# Nanobody variants against RNA polymerase subunit sigma-24

The target was RNA polymerase subunit sigma-24 from Coriobacteriia, one of the sigma factors that direct bacterial RNA polymerase to promoters.

Target sequence: MTDKSIKRIEKFMRHAMAAHGGSVYLVALAQTRSEADAQDVAQDVFCRLLTDGTAFTSDEHLRAWLLRVTVNRCRELWRAPWRHRVENVDELAQLPAPDAPVEDAALEELRADPVWQALRSLPEKLRVVALLHYVEEYTTEEIARIVGSPPATVRTRLHRARKLMRETLESPASPAEEENYGQAHA

Starting nanobody: EVQLVESGGGVVQPGGSLRLSCAASGFTIRQASLYWYRQAAGIERELIASIYLFGRTDYVDSVKGRFTISRDNSENTMYLQMNSLRAEDTGLYYCAARDALSPSSLDGRPDYWGQGTLVTVSS

Computed backbone of the complex, before any changes:
Amino acid sequence: MTDKSIKRIEKFMRHAMAAHGGSVYLVALAQTRSEADAQDVAQDVFCRLLTDGTAFTSDEHLRAWLLRVTVNRCRELWRAPWRHRVENVDELAQLPAPDAPVEDAALEELRADPVWQALRSLPEKLRVVALLHYVEEYTTEEIARIVGSPPATVRTRLHRARKLMRETLESPASPAEEENYGQAHA
Amino acid sequence: EVQLVESGGGVVQPGGSLRLSCAASGFTIRQASLYWYRQAAGIERELIASIYLFGRTDYVDSVKGRFTISRDNSENTMYLQMNSLRAEDTGLYYCAARDALSPSSLDGRPDYWGQGTLVTVSS
């Protein structure tokens, strides 16, 4: 490895984390049980980017790749919840931590937000498409490529997600045990 | 009935600043993506700034670094802070909202529009 190659990789990684770290973290936060798990997922995603050989054609290509890897990593955690967190590869320890955009006060406001709570209460397959559509502004075709589902399935899931969120937000009492909707995995 | 009402437009010199407001009634902006559009005379309305459900923002290149969109869910109002104004920023500025829970929200088009507020940048 030449010194110029190492410096170019470091510059690329700093850009990716600065431009897309917030989106990766927000999706991980929605899809995991805790902030610690969300941080671990974000680290894993950027560790994967560091060791990946993909030649990205645009910043949007990079963003979509990062979010696809994020979704897949969160699915791995759901399938094998007994797997505890492990320290990531040594190379990631040389990169800036991505925790600057997530302050405790901003996290407190997000946790109390009833729209966020309604989103998190969705079953996993509905939640992921709703996140990508309403928060990250992807089209149904783009979501289909990210999650590996047909566009018609994405459209159906978005429709159902919207209805469930509306029901949650129109309830006069807070929905009890919103995490229980995760039991209805398909 | 849903209403979006813009205010804060006016005449300003190049390099000056204005702050536009968009007050919503008849729905809560908490569940909506919010947008500012601008329309110069004889030209198609252009999206210039967006703010999404949890605060992520997007801007067209011509306003990046000069304009800041923000939202105040408790006041049911969004804002556009416009700094370093240029003559080409002259136009009608519209606020718009896309209710994420609306049956029609999947096409990405706004459900609600304001009537517009005029911004004139002249020396």
């Amino acid at each position: 490895m030449t010194d110029k190659s190492i410096k170019r990789i470091e510059k690329f990684m700093r850009h990716a984390m600065a431009a897309h770290g917030g989106s990766v973290y927000l999706v991980a936060l929605a899809q995991t049980r805790s902030e610690a798990d969300a941080q671990d997922v974000a680290q894993d995603v950027f560790c994967r980017l560091l060791t990946d050989g993909t030649a990205f054609t645009s910043d949007e290509h990079l963003r979509a790749w990062l979010l696809r890897v994020t979704v897949n990593r969160c699915r791995e955690l759901w399938r094998a919840p007994w797997r505890h967190r492990v320290e990531n590869v040594d190379e990631l320890a040389q990169l800036p931590a991505p925790d600057a955009p997530v302050e405790d006060a901003a996290l407190e406001e997000l946790r109390a937000d009833p729209v966020w709570q309604a989103l998190r209460s969705l079953p996993e397959k509905l939640r992921v498409v709703a996140l990508l559509h309403y928060v990250e502004e992807y089209t149904t075709e783009e979501i289909a490529r990210i999650v590996g589902s047909p566009p018609a399935t994405v459209r159906t899931r978005l429709h159902r997600a919207r209805k469930l969120m509306r029901e949650t937000l129109e309830s006069p009492a807070s929905p009890a045990e919103e995490e229980n909707y995760g039991q209805a995995h398909a | 009935e849903v209403q979006l009402v813009e205010s804060g437009g006016g005449v300003v010199q190049p390099g000056g600043s204005l702050r536009l407001s968009c007050a919503a009634s008849g729905f809560t902006i908490r569940q909506a993506s919010l947008y500012w559009y601008r329309q110069a005379a004889g030209i198609e309305r252009e999206l210039i700034a967006s703010i999404y459900l949890f605060g992520r923002t997007d801007y067209v290149d011509s306003v990046k670094g000069r304009f800041t969109i923000s939202r105040d869910n408790s006041e049911n109002t969004m804002y556009l802070q416009m700094n370093s104004l240029r003559a080409e920023d002259t136009g009608l500025y519209y606020c718009a909202a896309r209710d994420a829970l609306s049956p029609s929200s999947l096409d990405g088009r706004p459900d609600y529009w304001g009537q517009g507020t005029l911004v004139t940048v002249s020396s």

The site was mostly helical and included target residues Leu110 to Leu119, His133 to Thr140, and Arg162 to Leu169. Numbering is sequential along each chain rather than following an antibody scheme. All structures and binding changes came from computational assessment of predicted interfaces, not from measurement.

## 1. L53D, R56Y, S105V and L106K

Together, L53D, R56Y, S105V and L106K were predicted to weaken binding greatly relative to the starting design. Binder Leu53 and Ser105 had contacted target Tyr134, Arg56 had hydrogen-bonded to the target Val135 backbone, and Leu106 had rested against target Leu158. The variant could not be placed reliably, and no single substitution could be blamed.

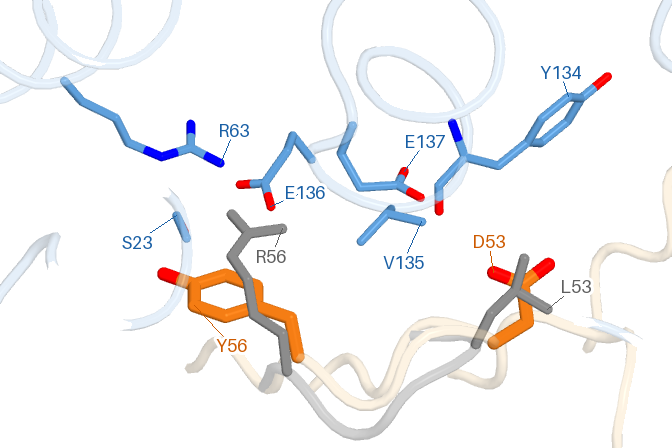
R56Y and L53D overlaid on the earlier pose, with old side chains gray, new ones orange, and target residues, including Arg63, Tyr134 and Val135, blue. These views use one predicted model apiece and draw its polar contacts as dashes; a bond that most other predictions lack is treated as absent in the text.

## 2. L101V

L101V, in CDR3, was predicted to diminish binding. Leucine had formed backbone hydrogen bonds to target Arg162 and Arg166, whereas valine kept only the latter and added contacts with target Met165 and Leu169. Binder Ala100 lost its hydrogen bond to target Tyr134, but others formed elsewhere, leaving the cause unclear.

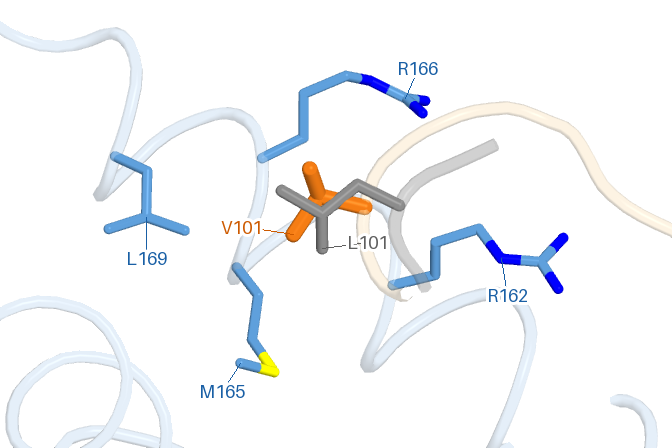
L101V beside target Arg162, Met165, Arg166 and Leu169.

## 3. Y35I, L53N, L101V and P103A

The combination of Y35I, L53N, L101V and P103A was predicted to be highly damaging. The original residues, spread across all three CDRs, had lain by target Glu137, Tyr134, Arg166 and Arg162, respectively. No dependable pose emerged. L101V, unfavorable alone, may have contributed.

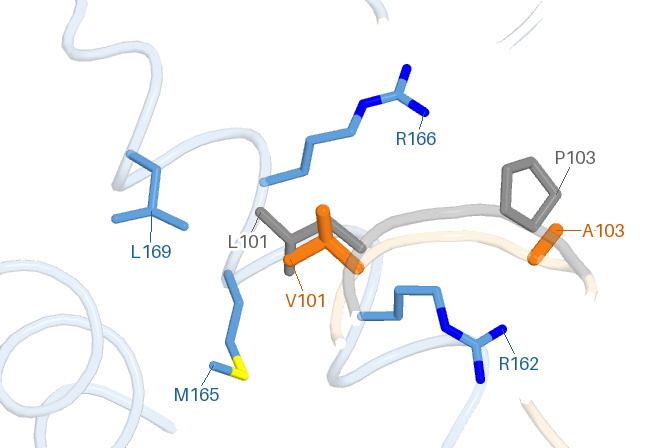
L101V and P103A near target Arg162 and Arg166.

## 4. S33I, L53D, R56S and S102Y

Introducing S33I, L53D, R56S and S102Y was predicted to diminish binding sharply. Binder Leu53 and Arg56 had engaged target Tyr134 to Glu136, while both serines had made only marginal contact. Disruption of the CDR2 contacts was a plausible cause, although the new pose was too uncertain to interpret.

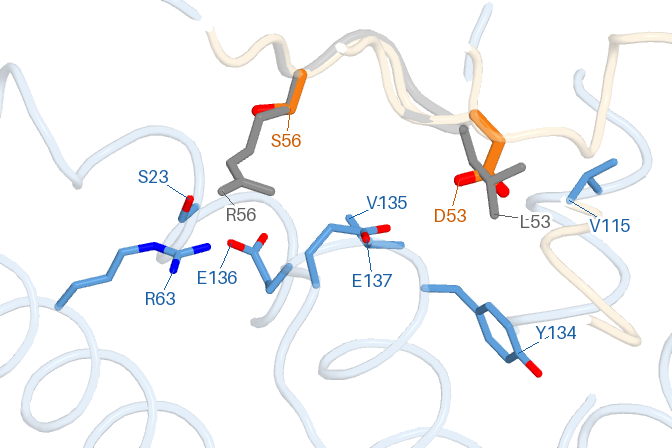
R56S and L53D overlaid on the earlier pose, near target Tyr134, Val135 and Glu136.

## 5. F54T

On its own, F54T was predicted to weaken binding severely. The CDR2 phenylalanine had nestled among target Leu110, Val115, Trp116, Leu119 and Val135, and without it no reliable pose was found. Threonine was probably too small to fill this hydrophobic pocket.

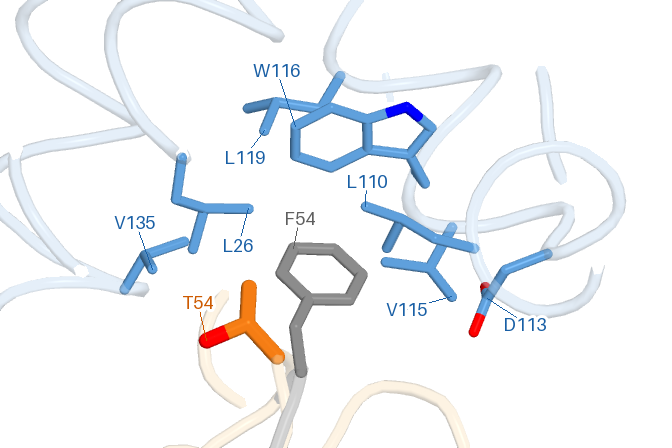
F54T overlaid on the earlier pose, among target Leu110, Trp116, Leu119 and Val135.

## 6. P103L

The CDR3 substitution P103L was predicted to be damaging. Both proline and leucine lay against target Arg162. Binder Leu101 lost its backbone hydrogen bond to that arginine while Ser102 gained one, and binder Arg30 lost contact with target Val115. These mixed changes offered no clear explanation.

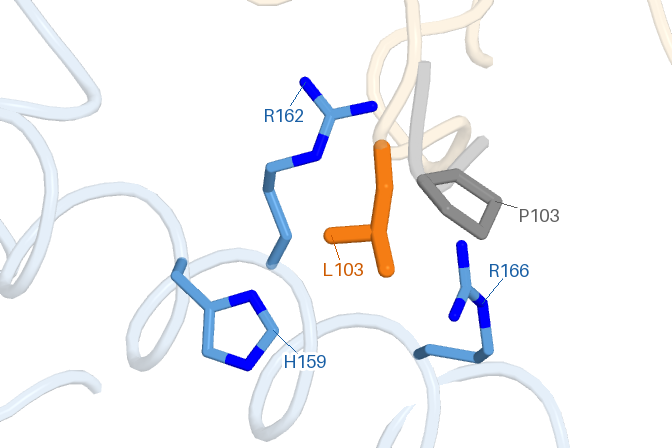
P103L with target His159, Arg162 and Arg166.

## 7. G108L

G108L was predicted to strengthen binding, and this variant replaced the starting design as the best design so far. The CDR3 glycine had made no lasting contact, whereas leucine reached target His133, Glu137 and Thr139. Hydrogen bonds also formed from binder Ser33 to target Glu137 and from binder Arg98 to target His133. The added side chain probably covered unused surface and steadied the loop.

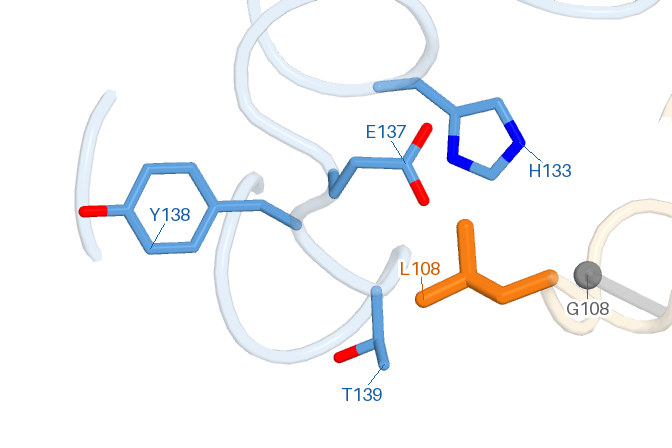
G108L beside target His133, Glu137, Tyr138 and Thr139.

## 8. Q31S

In CDR1, Q31S was predicted to boost binding, and it was carried forward with G108L. Glutamine and serine each only grazed target Val115, so the contacts did not account for the gain.

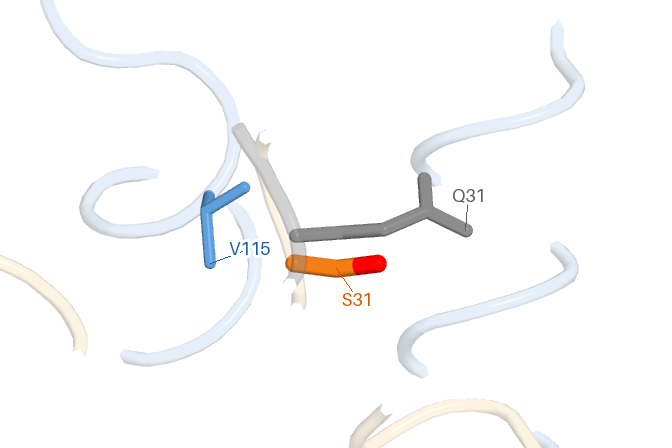
Q31S next to target Val115.

## 9. S31V, Y35D, L101I and S102D

As a group, S31V, Y35D, L101I and S102D were predicted to diminish binding greatly. Binder Val31 made firmer contact with target Val115, but Asp35 lost the tyrosine's hydrogen bond to target Glu137. Binder Ile101 retained leucine's packing without its backbone hydrogen bond to target Arg166, and binder Arg56 lost its bond to the target Val135 backbone. The polar losses may have outweighed the added packing.

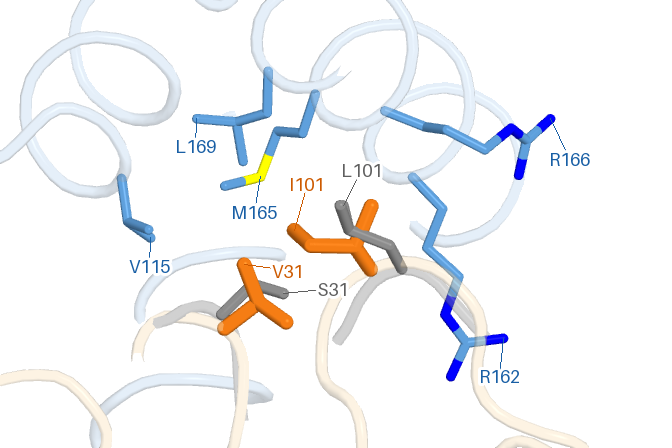
L101I and S31V with target Val115, Met165, Arg166 and Leu169.

## 10. R56Y, L101D, P103Q and L108T

Combining R56Y, L101D, P103Q and L108T was predicted to be severely damaging. Binder Arg56 had formed a salt bridge with target Glu136, which tyrosine cannot do. Polar residues also replaced the leucines facing target Met165 and Leu169 and the target loop around Tyr138. Any of these losses could have mattered, but there was no trustworthy pose to examine.

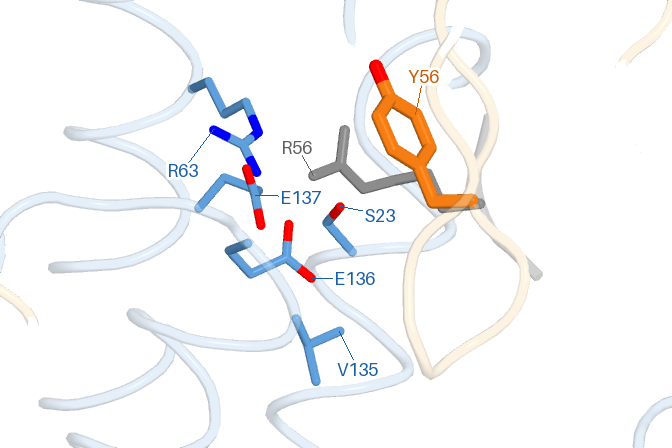
R56Y overlaid on the earlier pose, near target Arg63, Val135 and Glu136.

## 11. F54Y, A100M, P103E and L106K

Together, F54Y, A100M, P103E and L106K were predicted to be advantageous, and all four entered the best design so far. Binder Tyr54 kept an aromatic ring in the pocket and added hydrogen bonds to target Asp113 and the Trp116 backbone. Where alanine had touched only target Tyr134, methionine also reached Leu119 and Met165.

Binder Glu103, like the proline, made little contact, and Lys106 gave up leucine's contacts with target Arg155, Leu158 and His159. Its neighbor Asp107 newly engaged target His133, Thr139 and Thr140. Added hydrogen bonding and hydrophobic burial plausibly helped, but the gain could not be assigned to one substitution.

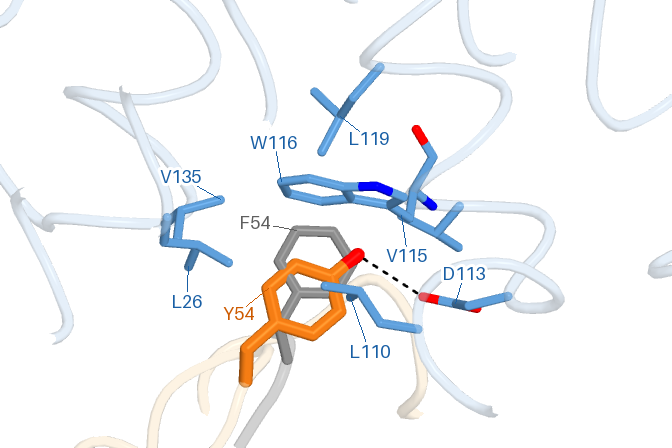
F54Y among target Leu26, Leu110, Asp113, Trp116 and Val135.

## 12. S104N

S104N was predicted to be tolerated, leaving binding about the same, and was not retained. Neither polar side chain made steady contact with the target from this CDR3 position.

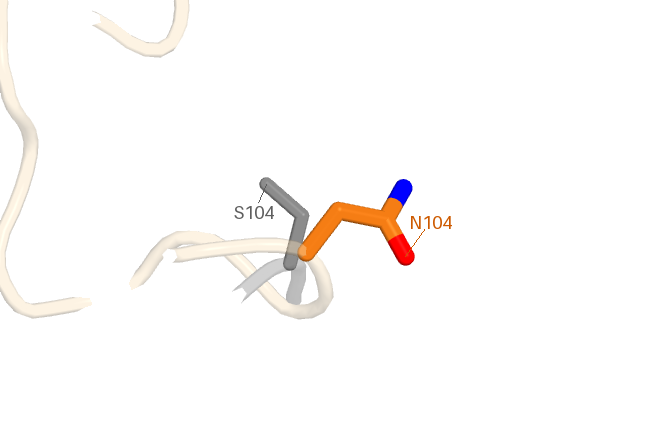
S104N, with no target residue close enough to be drawn.

## 13. M100V

Shortening a CDR3 side chain through M100V was predicted to weaken binding. Valine kept the contacts with target Tyr134 and Met165 but fell short of Leu119. This suggested that methionine's reach mattered and that it had contributed to variant 11.

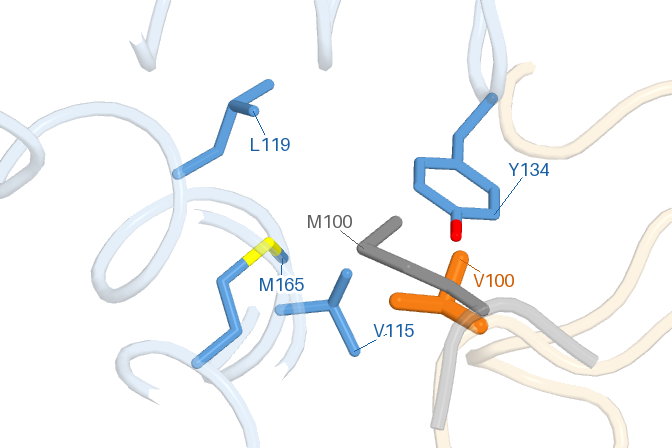
M100V with target Val115, Leu119, Tyr134 and Met165.

## 14. L53R

The CDR2 substitution L53R was predicted to diminish binding steeply. Leucine had only brushed target Val115, Tyr134 and Val135, while arginine leaned on Val115 and formed a salt bridge with target Asp113. However, binder Tyr54 lost its hydrogen bond to the target Trp116 backbone, and binder Arg98 lost its bonds to target His133. Accommodating the long, charged side chain apparently cost more than the salt bridge returned.

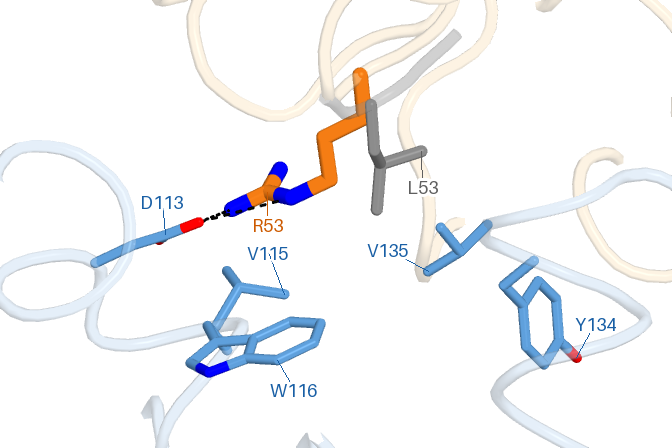
L53R near target Asp113, Val115, Trp116 and Tyr134.

## 15. L108G

The reversion L108G was predicted to be damaging. Leucine's contacts with target His133 and Glu137 to Thr139 disappeared, as did those made by binder Asp107. A new salt bridge between binder Glu103 and target Arg166 did not compensate. As in variant 7, leucine seemed to support its neighbors as well as covering target surface.

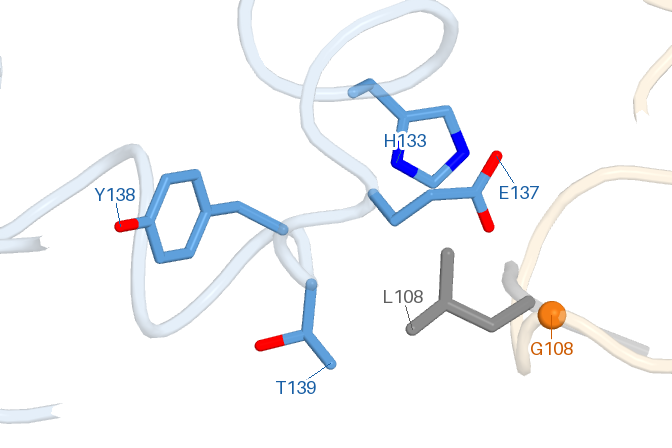
L108G beside target His133, Glu137, Tyr138 and Thr139.

## 16. S105D

S105D, in CDR3, was predicted to be roughly neutral for binding and was not carried forward. Serine had rested against target Arg162, whereas aspartate formed a salt bridge with it and a hydrogen bond to target His133. Binder Asp107 lost its own bond to that histidine, which, with the cost of desolvating a charge, may have cancelled the gain.

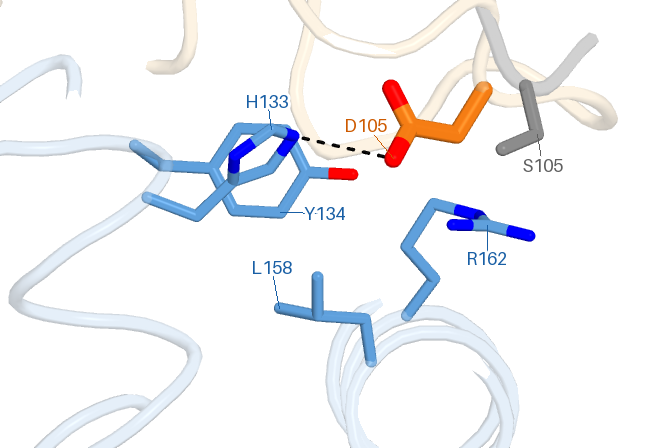
S105D with target His133, Tyr134, Leu158 and Arg162.

## 17. R30S, M100P, D107S and L108G

Jointly, R30S, M100P, D107S and L108G were predicted to weaken binding greatly. Binder Ser30 lost arginine's faint contacts, and Pro100 merely skimmed target Tyr134, no longer reaching Leu119 or Met165. The pose shifted, and binder Ser107 and Gly108 exchanged the earlier contacts around target His133 and Thr139 for hydrogen bonds to Glu137. Lost packing probably contributed, consistent with variants 13 and 15.

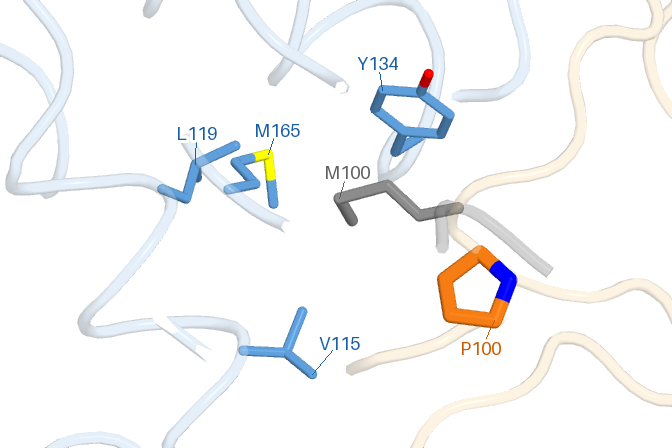
M100P near target Val115, Leu119, Tyr134 and Met165.

## Overall design and target preferences

Variant 11 was the best overall and was predicted to bind far more strongly than the starting design. It carried Q31S, F54Y, A100M, P103E, L106K and G108L.

Final sequence: EVQLVESGGGVVQPGGSLRLSCAASGFTIRSASLYWYRQAAGIERELIASIYLYGRTDYVDSVKGRFTISRDNSENTMYLQMNSLRAEDTGLYYCAARDMLSESSKDLRPDYWGQGTLVTVSS

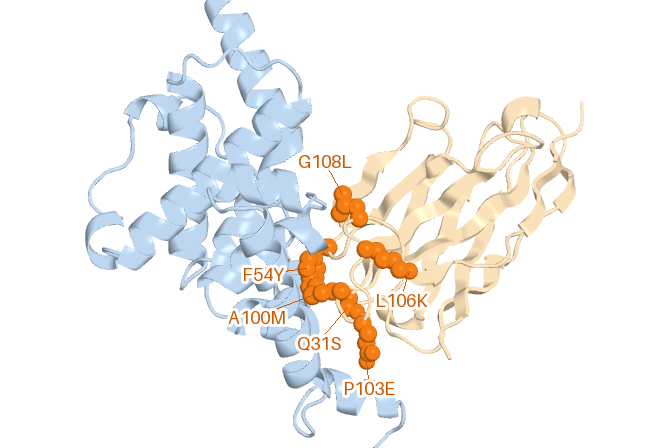
The final complex, with the target pale blue, the binder pale orange, and side chains differing from the start as orange spheres.

The predictions favored an aromatic residue at binder position 54, in the pocket around target Trp116, where tyrosine also supplied hydrogen bonds. In CDR3, they favored a long hydrophobic side chain at 100 reaching target Leu119, leucine at 101 against target Met165 and Leu169, and leucine at 108 over the target loop around Tyr138. Serine was preferred to glutamine at 31, for unclear reasons. Polar contacts completed the modelled interface: binder Ser33, Tyr35 and Arg98 converged on target Glu137, binder Arg56 paired with target Glu136, and binder Asp107 bonded to target His133 and Thr140.

Binder positions 104 and 105 accepted the polar replacements tried. The predictions disfavored smaller side chains at 54, 100, 101 and 108, leucine at 103, and arginine at 53, whose new salt bridge came with the loss of existing hydrogen bonds.